User: Which surface of the BON domain-containing protein from Chloroflexota does this nanobody cover?

Target: MQYNREGLYHLITRALKRNTFTAAEDIEVVVLGEDILLLGSVSDADLIPEAVATVEAVAPFLHVYSQLRVRDERDQSVRA

Starting nanobody: EVQLVESGGGLVQAGGSLRLSCVASGITLGDNLNAWYRQPPGNERDWVATINSQGKAYADSVKGRFTVSRDNAKNTLYLQMNSLEPEDTATYYCWDNRYNIWGQGTLVTVSS

Co-folded model of the target and the binder:
């Protein structure tokens, strides 16, 4: 089990894409050592803890911090 | 009485430089995860740069032009902004993850 910044980024990104709840969401991942910052936006507030849990499941030593925002439901299709 | 206070914003010509400061009081930045965000007029707050004890990361739009740094003796986070473009016009905010607090913002206007 080998974890460096590039490897963690890919594992985390893959985990978020495999989770059908988070796969289509606009989530950016920033890896700084064991600190993981989640950025961007999600369509539902419940997806924030879902994304955090998905990333935490990658490895127990990660410290995951969310700066995800919930998109305005009127504007979700416009933000692209 | 915990707060972050940004300063150093202003009007600058395209191609110019500014250095923003974020002074923390009531907390110690230490090895916390700190970040700079910006909110362009009429838009949402966008991530710019992040720093912790392990390193630094930057949004693609600012890589090579902006440098985040921290002076723990002064309890201050910095953002050095070079080669400024009109698209960098925004209110810039600093953020501390441990206490989940934001500063009030400092306005940067880049004229063409």
């Amino acid at each position: 089990m080998q974890y460096n910044r590039e490897g963690l980024y890919h594992l985390i990104t893959r985990a978020l894409k495999r989770n059908t709840f988070t796969a289509a969401e606009d989530i950016e991942v920033v890896v700084l050592g064991e600190d993981i910052l989640l950025l961007g936006s999600v369509s539902d507030a419940d997806l924030i803890p879902e994304a955090v849990a998905t990333v935490e499941a990658v490895a127990p030593f990660l410290h995951v911090y969310s700066q995800l925002r919930v998109r305005d439901e009127r504007d979700q299709s416009v933000r692209a | 009485e915990v707060q972050l206070v940004e300063s150093g914003g202003g009007l600058v010509q395209a191609g110019g430089s500014l250095r923003l400061s974020c002074v923390a009081s009531g907390i110690t930045l230490g090895d916390n995860l700190n970040a700079w965000y910006r909110q362009p007029p009429g838009n949402e707050r966008d991530w710019v740069a992040t720093i912790n004890s392990q390193g630094k990361a930057y949004a693609d739009s600012v890589k090579g032009r902006f440098t985040v740094s921290r002076d723990n003796a002064k309890n201050t986070l910095y953002l050095q902004m070079n080669s400024l473009e009109p698209e960098d016009t925004a209110t810039y905010y600093c953020w501390d993850n441990r206490y989940n607090i934001w500063g009030q913002g400092t306005l940067v206007t880049v004229s063409s």

Advisor: It covers a face of beta strands, where the target's Val30, Leu32, Leu37, Leu39 and Tyr65 form a largely hydrophobic patch alongside Asp35, Gln67 and Arg69. Numbering runs sequentially along each chain, without an antibody scheme. All structures and outcomes here are computed predictions, plausible but untested by experiment.

User: With the starting nanobody as the reference, what does the swap Asn52Asp do?

Advisor: Asn52 in CDR2 rests against target Leu32 and hydrogen-bonds to its backbone and to target Asp35. The design ranks far worse. It has no reliable pose, so the cause is uncertain, though a negative charge near Asp35 may be costly in this particular sequence.

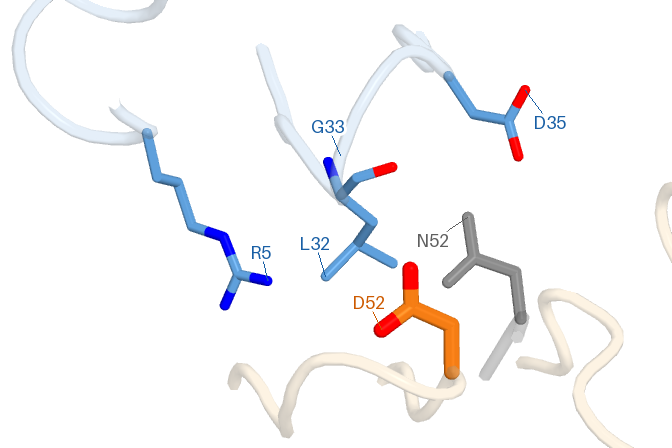
Asn52Asp, with the old side chain gray, the new one orange, and target Arg5, Leu32, Gly33 and Asp35 blue. Each close-up shows one of several predicted models, with close polar atoms joined by dashes; the text counts only contacts that most of the models share.

User: What about Lys56Gly?

Advisor: Lys56 in CDR2 only grazes target Arg5 and Leu32. Predicted affinity is lower, and the binder cannot be placed with confidence. With so little contact to lose, the cost may come from glycine loosening the loop.

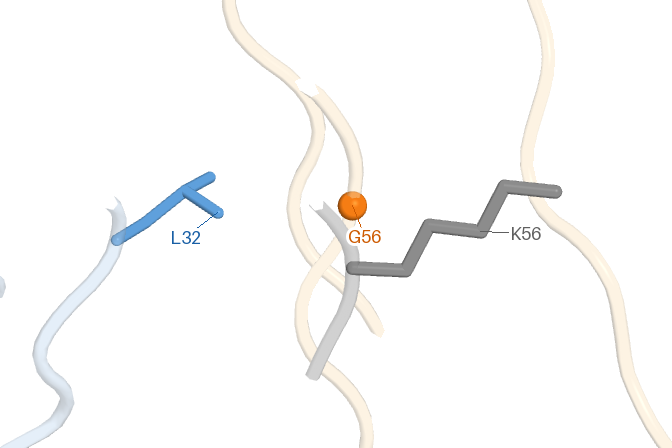
Lys56Gly beside target Leu32.

User: And Asn97Leu?

Advisor: Asn97 in CDR3 lies against target Tyr65. This design ranks lower than the reference and yields no dependable pose. A side chain capable of hydrogen bonding may suit the tyrosine better.

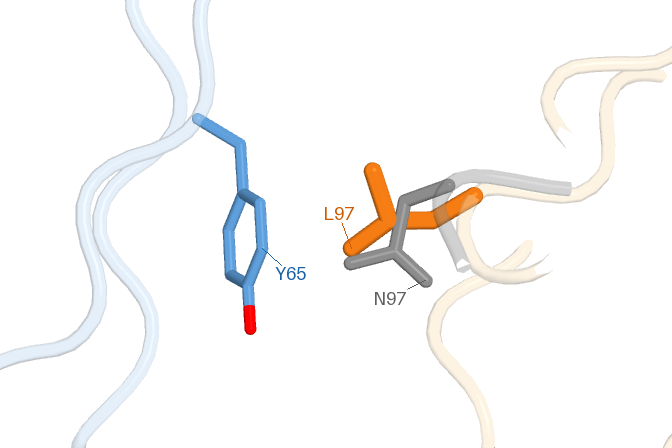
Asn97Leu beside target Tyr65.

User: How does Thr50Arg/Lys56Pro fare?

Advisor: In CDR2, Thr50 contacts target Leu32, while Lys56 brushes target Arg5 and Leu32. The pair is far inferior by the score, with no trustworthy placement. Arginine may crowd the hydrophobic patch, or proline may distort the loop, but their effects cannot be separated.

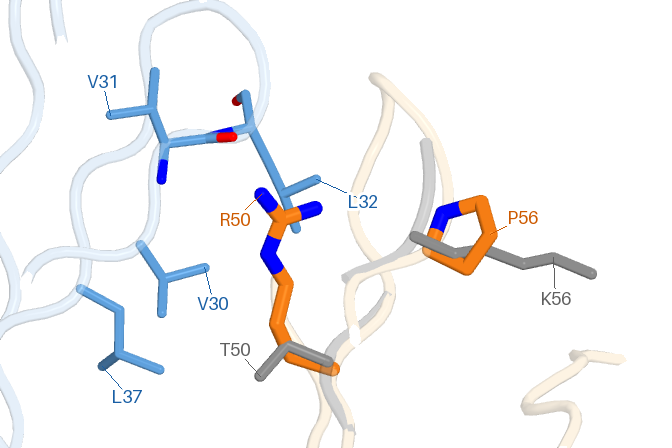
Thr50Arg/Lys56Pro laid onto the reference pose, with target Val30, Val31, Leu32 and Leu37.

User: What about Thr50Ala?

Advisor: This trims the threonine that meets target Leu32. The design ranks better and becomes the reference. Ala50 only skims target Leu32 and Leu37, and binder Leu33 gains contact with target Asp35. A small nonpolar residue probably lets the surfaces settle together.

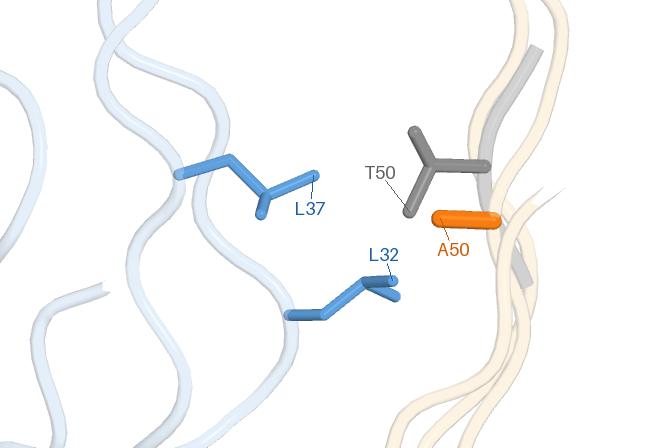
Thr50Ala with target Leu32 and Leu37.

User: What does Gly55Thr do on that background?

Advisor: Gly55 in CDR2 hardly reaches target Leu32. The ranking is about the same, so the reference stays. Thr55 hydrogen-bonds to target Arg5 and leans on Leu32, but losses elsewhere may offset this, including binder Leu33's contacts with target Asp35 and Leu37.

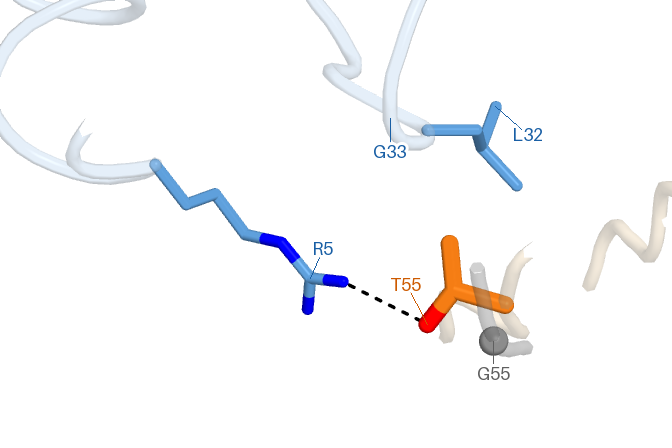
Gly55Thr with target Arg5, Leu32 and Gly33.

User: And Gly55Phe/Lys56Ile?

Advisor: Both original residues graze target Leu32, and Lys56 also brushes target Arg5. Predicted affinity is essentially unchanged, and neither swap is kept. Phe55 lies against target Arg5, Leu32 and Gly33, while Ile56 makes little contact. The added contact brings no evident net benefit.

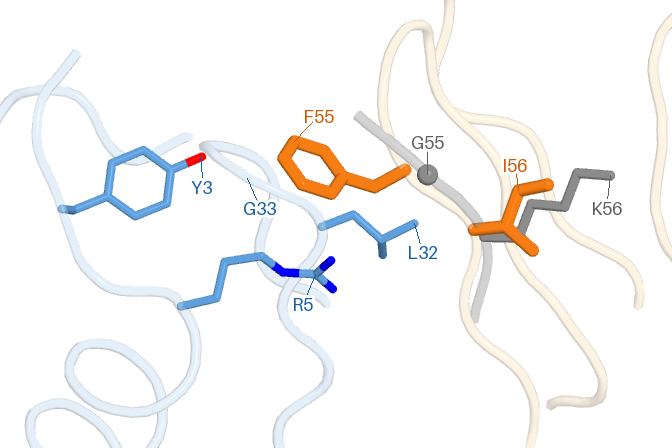
Gly55Phe/Lys56Ile with target Tyr3, Arg5, Leu32 and Gly33.

User: What happens with Trp95Met?

Advisor: Trp95 in CDR3 presses against target Leu37 and Tyr65. The design ranks far higher and becomes the reference. Met95 just reaches target Gln67, binder Gln54 gains a backbone hydrogen bond to target Arg5, and binder Asn97 loses a hydrogen bond to Tyr65. These contacts do not explain so large a gain, though tryptophan may be too bulky here.

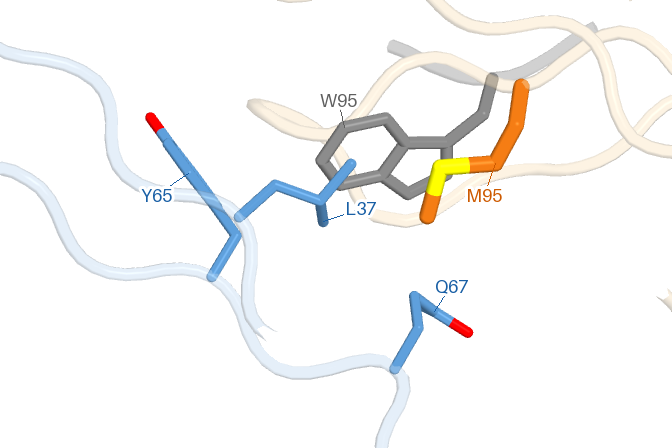
Trp95Met with target Leu37, Tyr65 and Gln67.

User: With Ala50 and Met95 in the binder, how does Asn52Asp do?

Advisor: Asn52 still hydrogen-bonds to the target's Leu32 backbone and Asp35. This time the design ranks about level with the reference, which stays. Asp52 bonds to the backbone of target Gly33, Glu34 and Asp35, perhaps balancing repulsion from the Asp35 side chain. The same swap can thus fare differently as the rest of the binder changes.

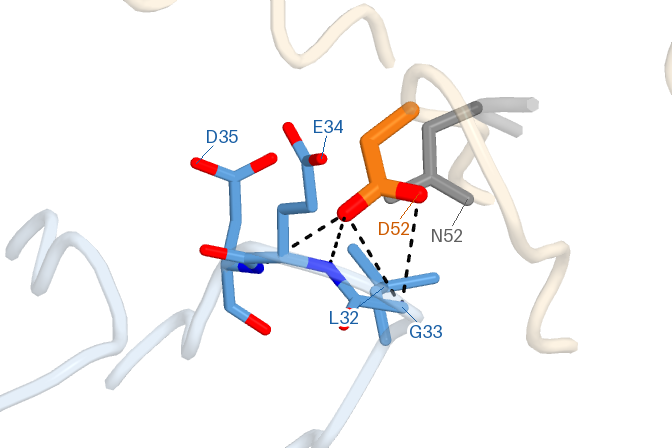
Asn52Asp with target Leu32, Gly33, Glu34 and Asp35.

User: And Asn52His?

Advisor: This replaces the same asparagine that links target Leu32 and Asp35. Predicted affinity is far lower, and no convincing pose emerges. The ring may not fit where the smaller asparagine or aspartate can bond to the target's backbone.

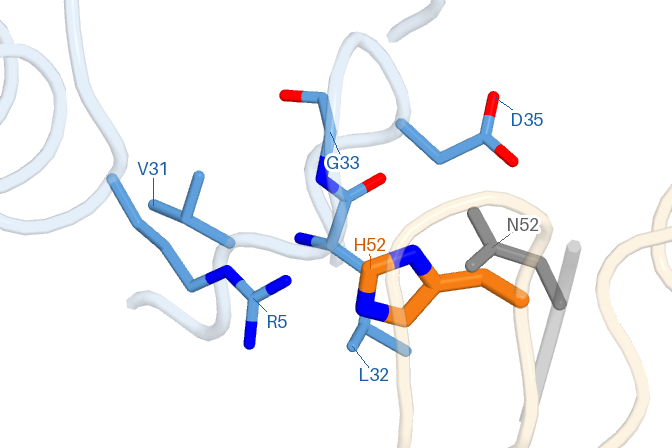
Asn52His laid onto the reference pose, with target Arg5, Val31, Leu32, Gly33 and Asp35.

User: What about Leu33Gly/Ile51Thr?

Advisor: Leu33 in CDR1 sits against target Asp35 and Tyr65, while Ile51 in CDR2 skims target Leu32. The design ranks far worse, and its placement is uncertain. Removing the leucine may leave a gap, and threonine may unsettle CDR2, but neither swap is isolated.

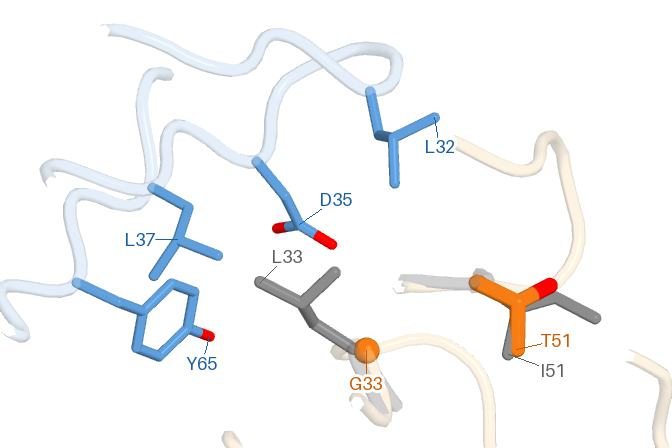
Leu33Gly/Ile51Thr laid onto the reference pose, with target Leu32, Asp35, Leu37 and Tyr65.

User: How about Ile51Val?

Advisor: Ile51 has only that marginal contact with target Leu32. The ranking holds steady, and the swap is not kept. Valine touches Leu32 just as lightly and seems an adequate substitute, although binder Gln54 loses its backbone bond to target Arg5.

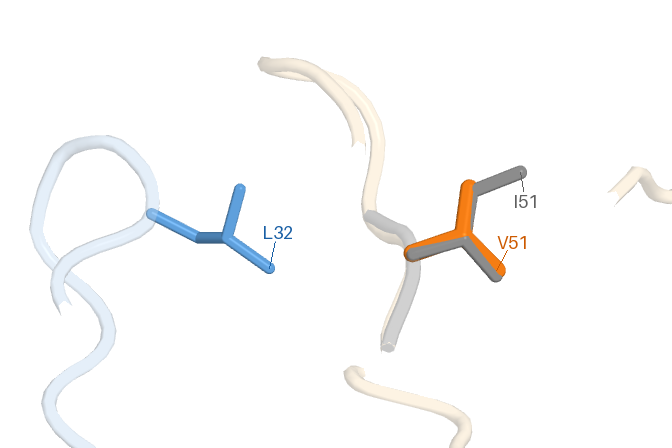
Ile51Val beside target Leu32.

User: What does Gln54Glu/Asn97His do?

Advisor: Gln54 in CDR2 contacts target Gly33 and makes that bond to Arg5, while Asn97 meets target Tyr65. The pair is expected to enhance affinity, and this design becomes the reference. Glu54 retains only the Gly33 contact, His97 spans target Leu37 and Tyr65, and binder Tyr37 loses contact with target Leu39. Histidine may cover more of the patch while remaining polar, but neither swap can take the credit alone.

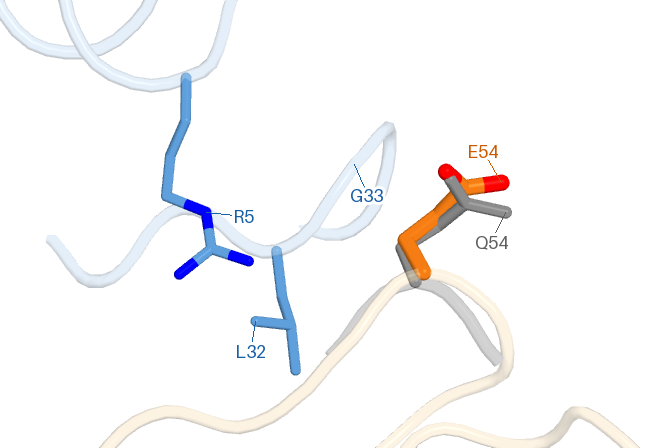
Gln54Glu with target Arg5, Leu32 and Gly33.

User: And Ile51Val/Met95Leu?

Advisor: Ile51 lightly touches target Leu32, as Met95 does target Gln67. The design is inferior by the score. Val51 changes little, while Leu95 presses more closely on Gln67. Since Ile51Val alone is neutral in the previous reference, leucine is the likelier cause, perhaps because its branched shape adapts less readily than methionine.

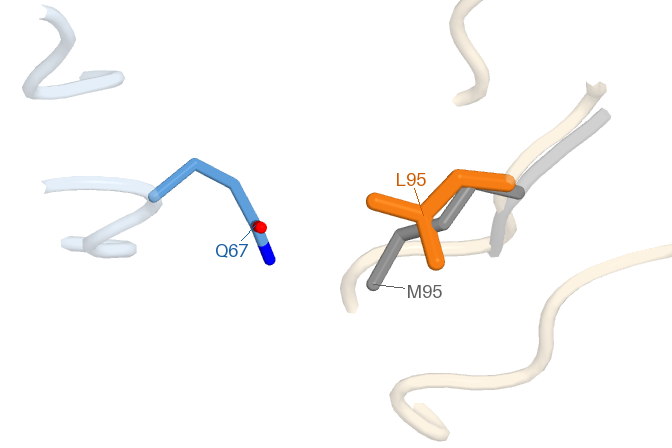
Met95Leu beside target Gln67.

User: How does Ala50Tyr fare?

Advisor: Ala50 now only brushes target Leu32. The swap is expected to reduce affinity greatly. Tyr50 reaches target Leu37 and hydrogen-bonds to target Gln67, but the pose shifts, separating binder Trp47 from target Val30 and binder His97 from Leu37. Bulk here probably displaces the rest of the interface.

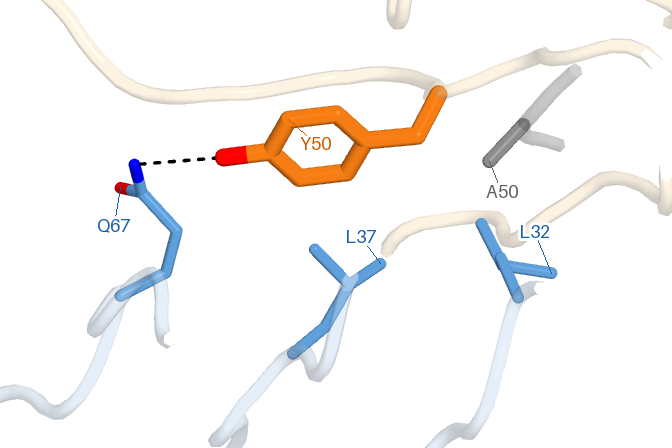
Ala50Tyr with target Leu32, Leu37 and Gln67.

User: What does Gly55Thr do in the current reference?

Advisor: Gly55 is just within reach of target Arg5 and Leu32. The design ranks about the same and is set aside. Thr55 again bonds to Arg5 and contacts Leu32, possibly offset by binder Asn52 losing its packing against Leu32 and binder Glu54 parting from target Gly33.

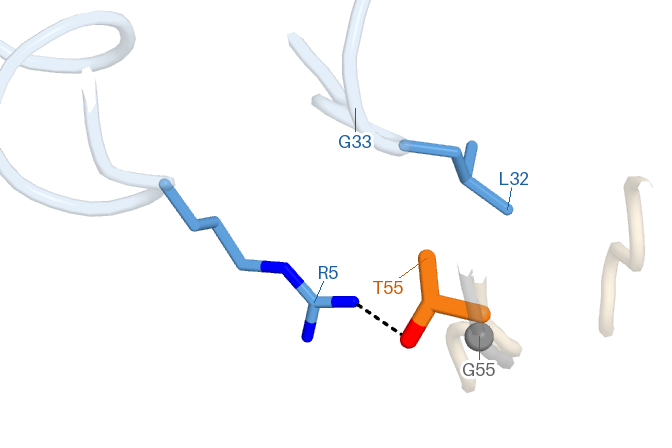
Gly55Thr with target Arg5, Leu32 and Gly33.

User: And Asn52Asp in this reference?

Advisor: Asn52 has its usual bonds to the target's Leu32 backbone and Asp35. Predicted affinity is similar, so asparagine stays. Asp52 bonds to the backbone of target Gly33, Glu34 and Asp35, and binder Ser53 gains a hydrogen bond to Glu34. The like charge of Asp35 may again cancel the benefit.

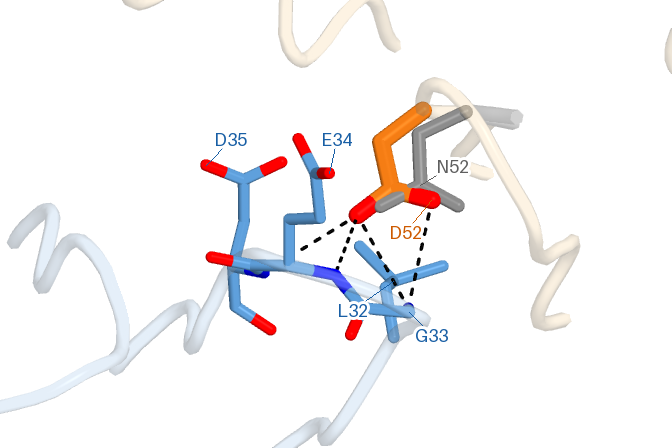
Asn52Asp with target Leu32, Gly33, Glu34 and Asp35.

User: What about Gly55Thr/Lys56Thr?

Advisor: Gly55 grazes target Arg5 and Leu32, and Lys56 makes a backbone hydrogen bond to Arg5. The design is comparable by the score and is not carried forward. Thr55 bonds to Arg5 and rests on Leu32, while Thr56 preserves the backbone bond, which apparently does not require lysine.

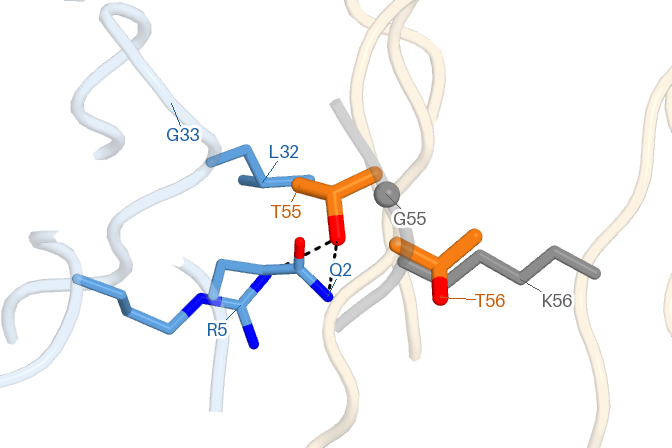
Gly55Thr/Lys56Thr with target Gln2, Arg5, Leu32 and Gly33.

User: And Lys56Thr alone?

Advisor: Lys56 starts with that same backbone bond to target Arg5. The ranking hardly moves, and the reference stays. Thr56 lacks the bond here and only skims target Leu32, suggesting that the bond contributes little.

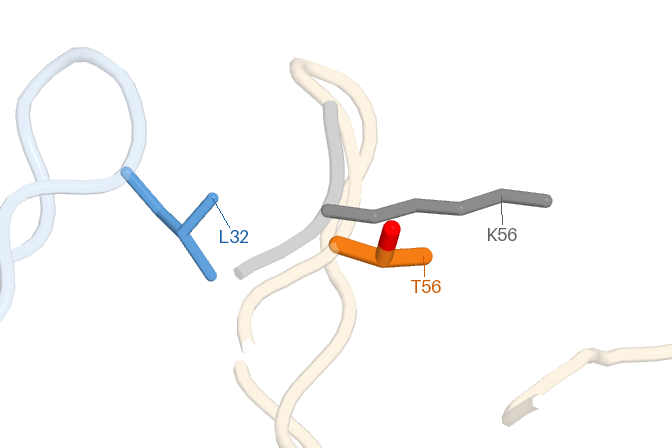
Lys56Thr beside target Leu32.

User: Which design ranks best overall?

Advisor: The one carrying Thr50Ala/Gln54Glu/Trp95Met/Asn97His. It ranks far better than the starting nanobody, and its interface is predicted with confidence.

Its sequence: EVQLVESGGGLVQAGGSLRLSCVASGITLGDNLNAWYRQPPGNERDWVAAINSEGKAYADSVKGRFTVSRDNAKNTLYLQMNSLEPEDTATYYCMDHRYNIWGQGTLVTVSS

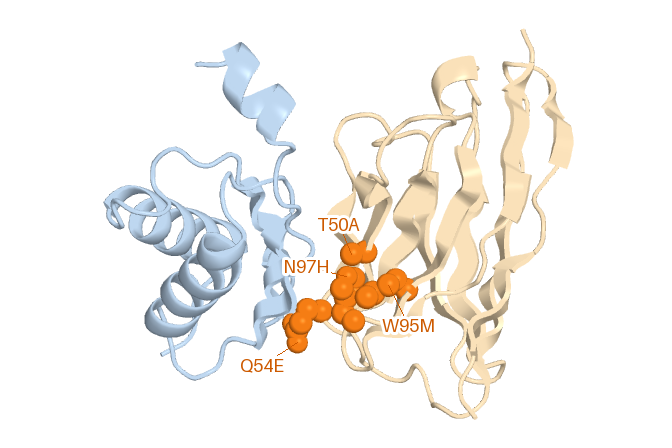
The whole final complex, with the target pale blue, the binder pale orange and the side chains that differ from the start as orange spheres.

User: What does this target want from a binder?

Advisor: The predictions favor covering its hydrophobic strands with both framework and loops. In the framework, Trp47 covers target Val30 and Leu39, and Tyr37 meets target Gln67. Target Arg69 forms a salt bridge with binder Glu44 and a backbone hydrogen bond with binder Arg45. No swap tests these positions, so their importance is inferred from contacts.

In the binder's loops, the predictions favor small alanine at 50 and flexible methionine at 95. They support keeping Leu33 against target Asp35 and Tyr65, and a compact hydrogen-bonding residue at 52, where asparagine is safer than aspartate. Binder His97, lying across target Leu37 and Tyr65, is favored together with Glu54, and binder Ala57 also contacts target Leu32. Positions 55 and 56 accept several side chains without gain.

The predictions argue against bulk at 50, histidine at 52, glycine at 56, tryptophan or probably leucine at 95, and leucine at 97. The pairs Leu33Gly/Ile51Thr and Thr50Arg/Lys56Pro are also disfavored. On this surface, side chains that fit without displacing their neighbors appear to matter more than added contacts.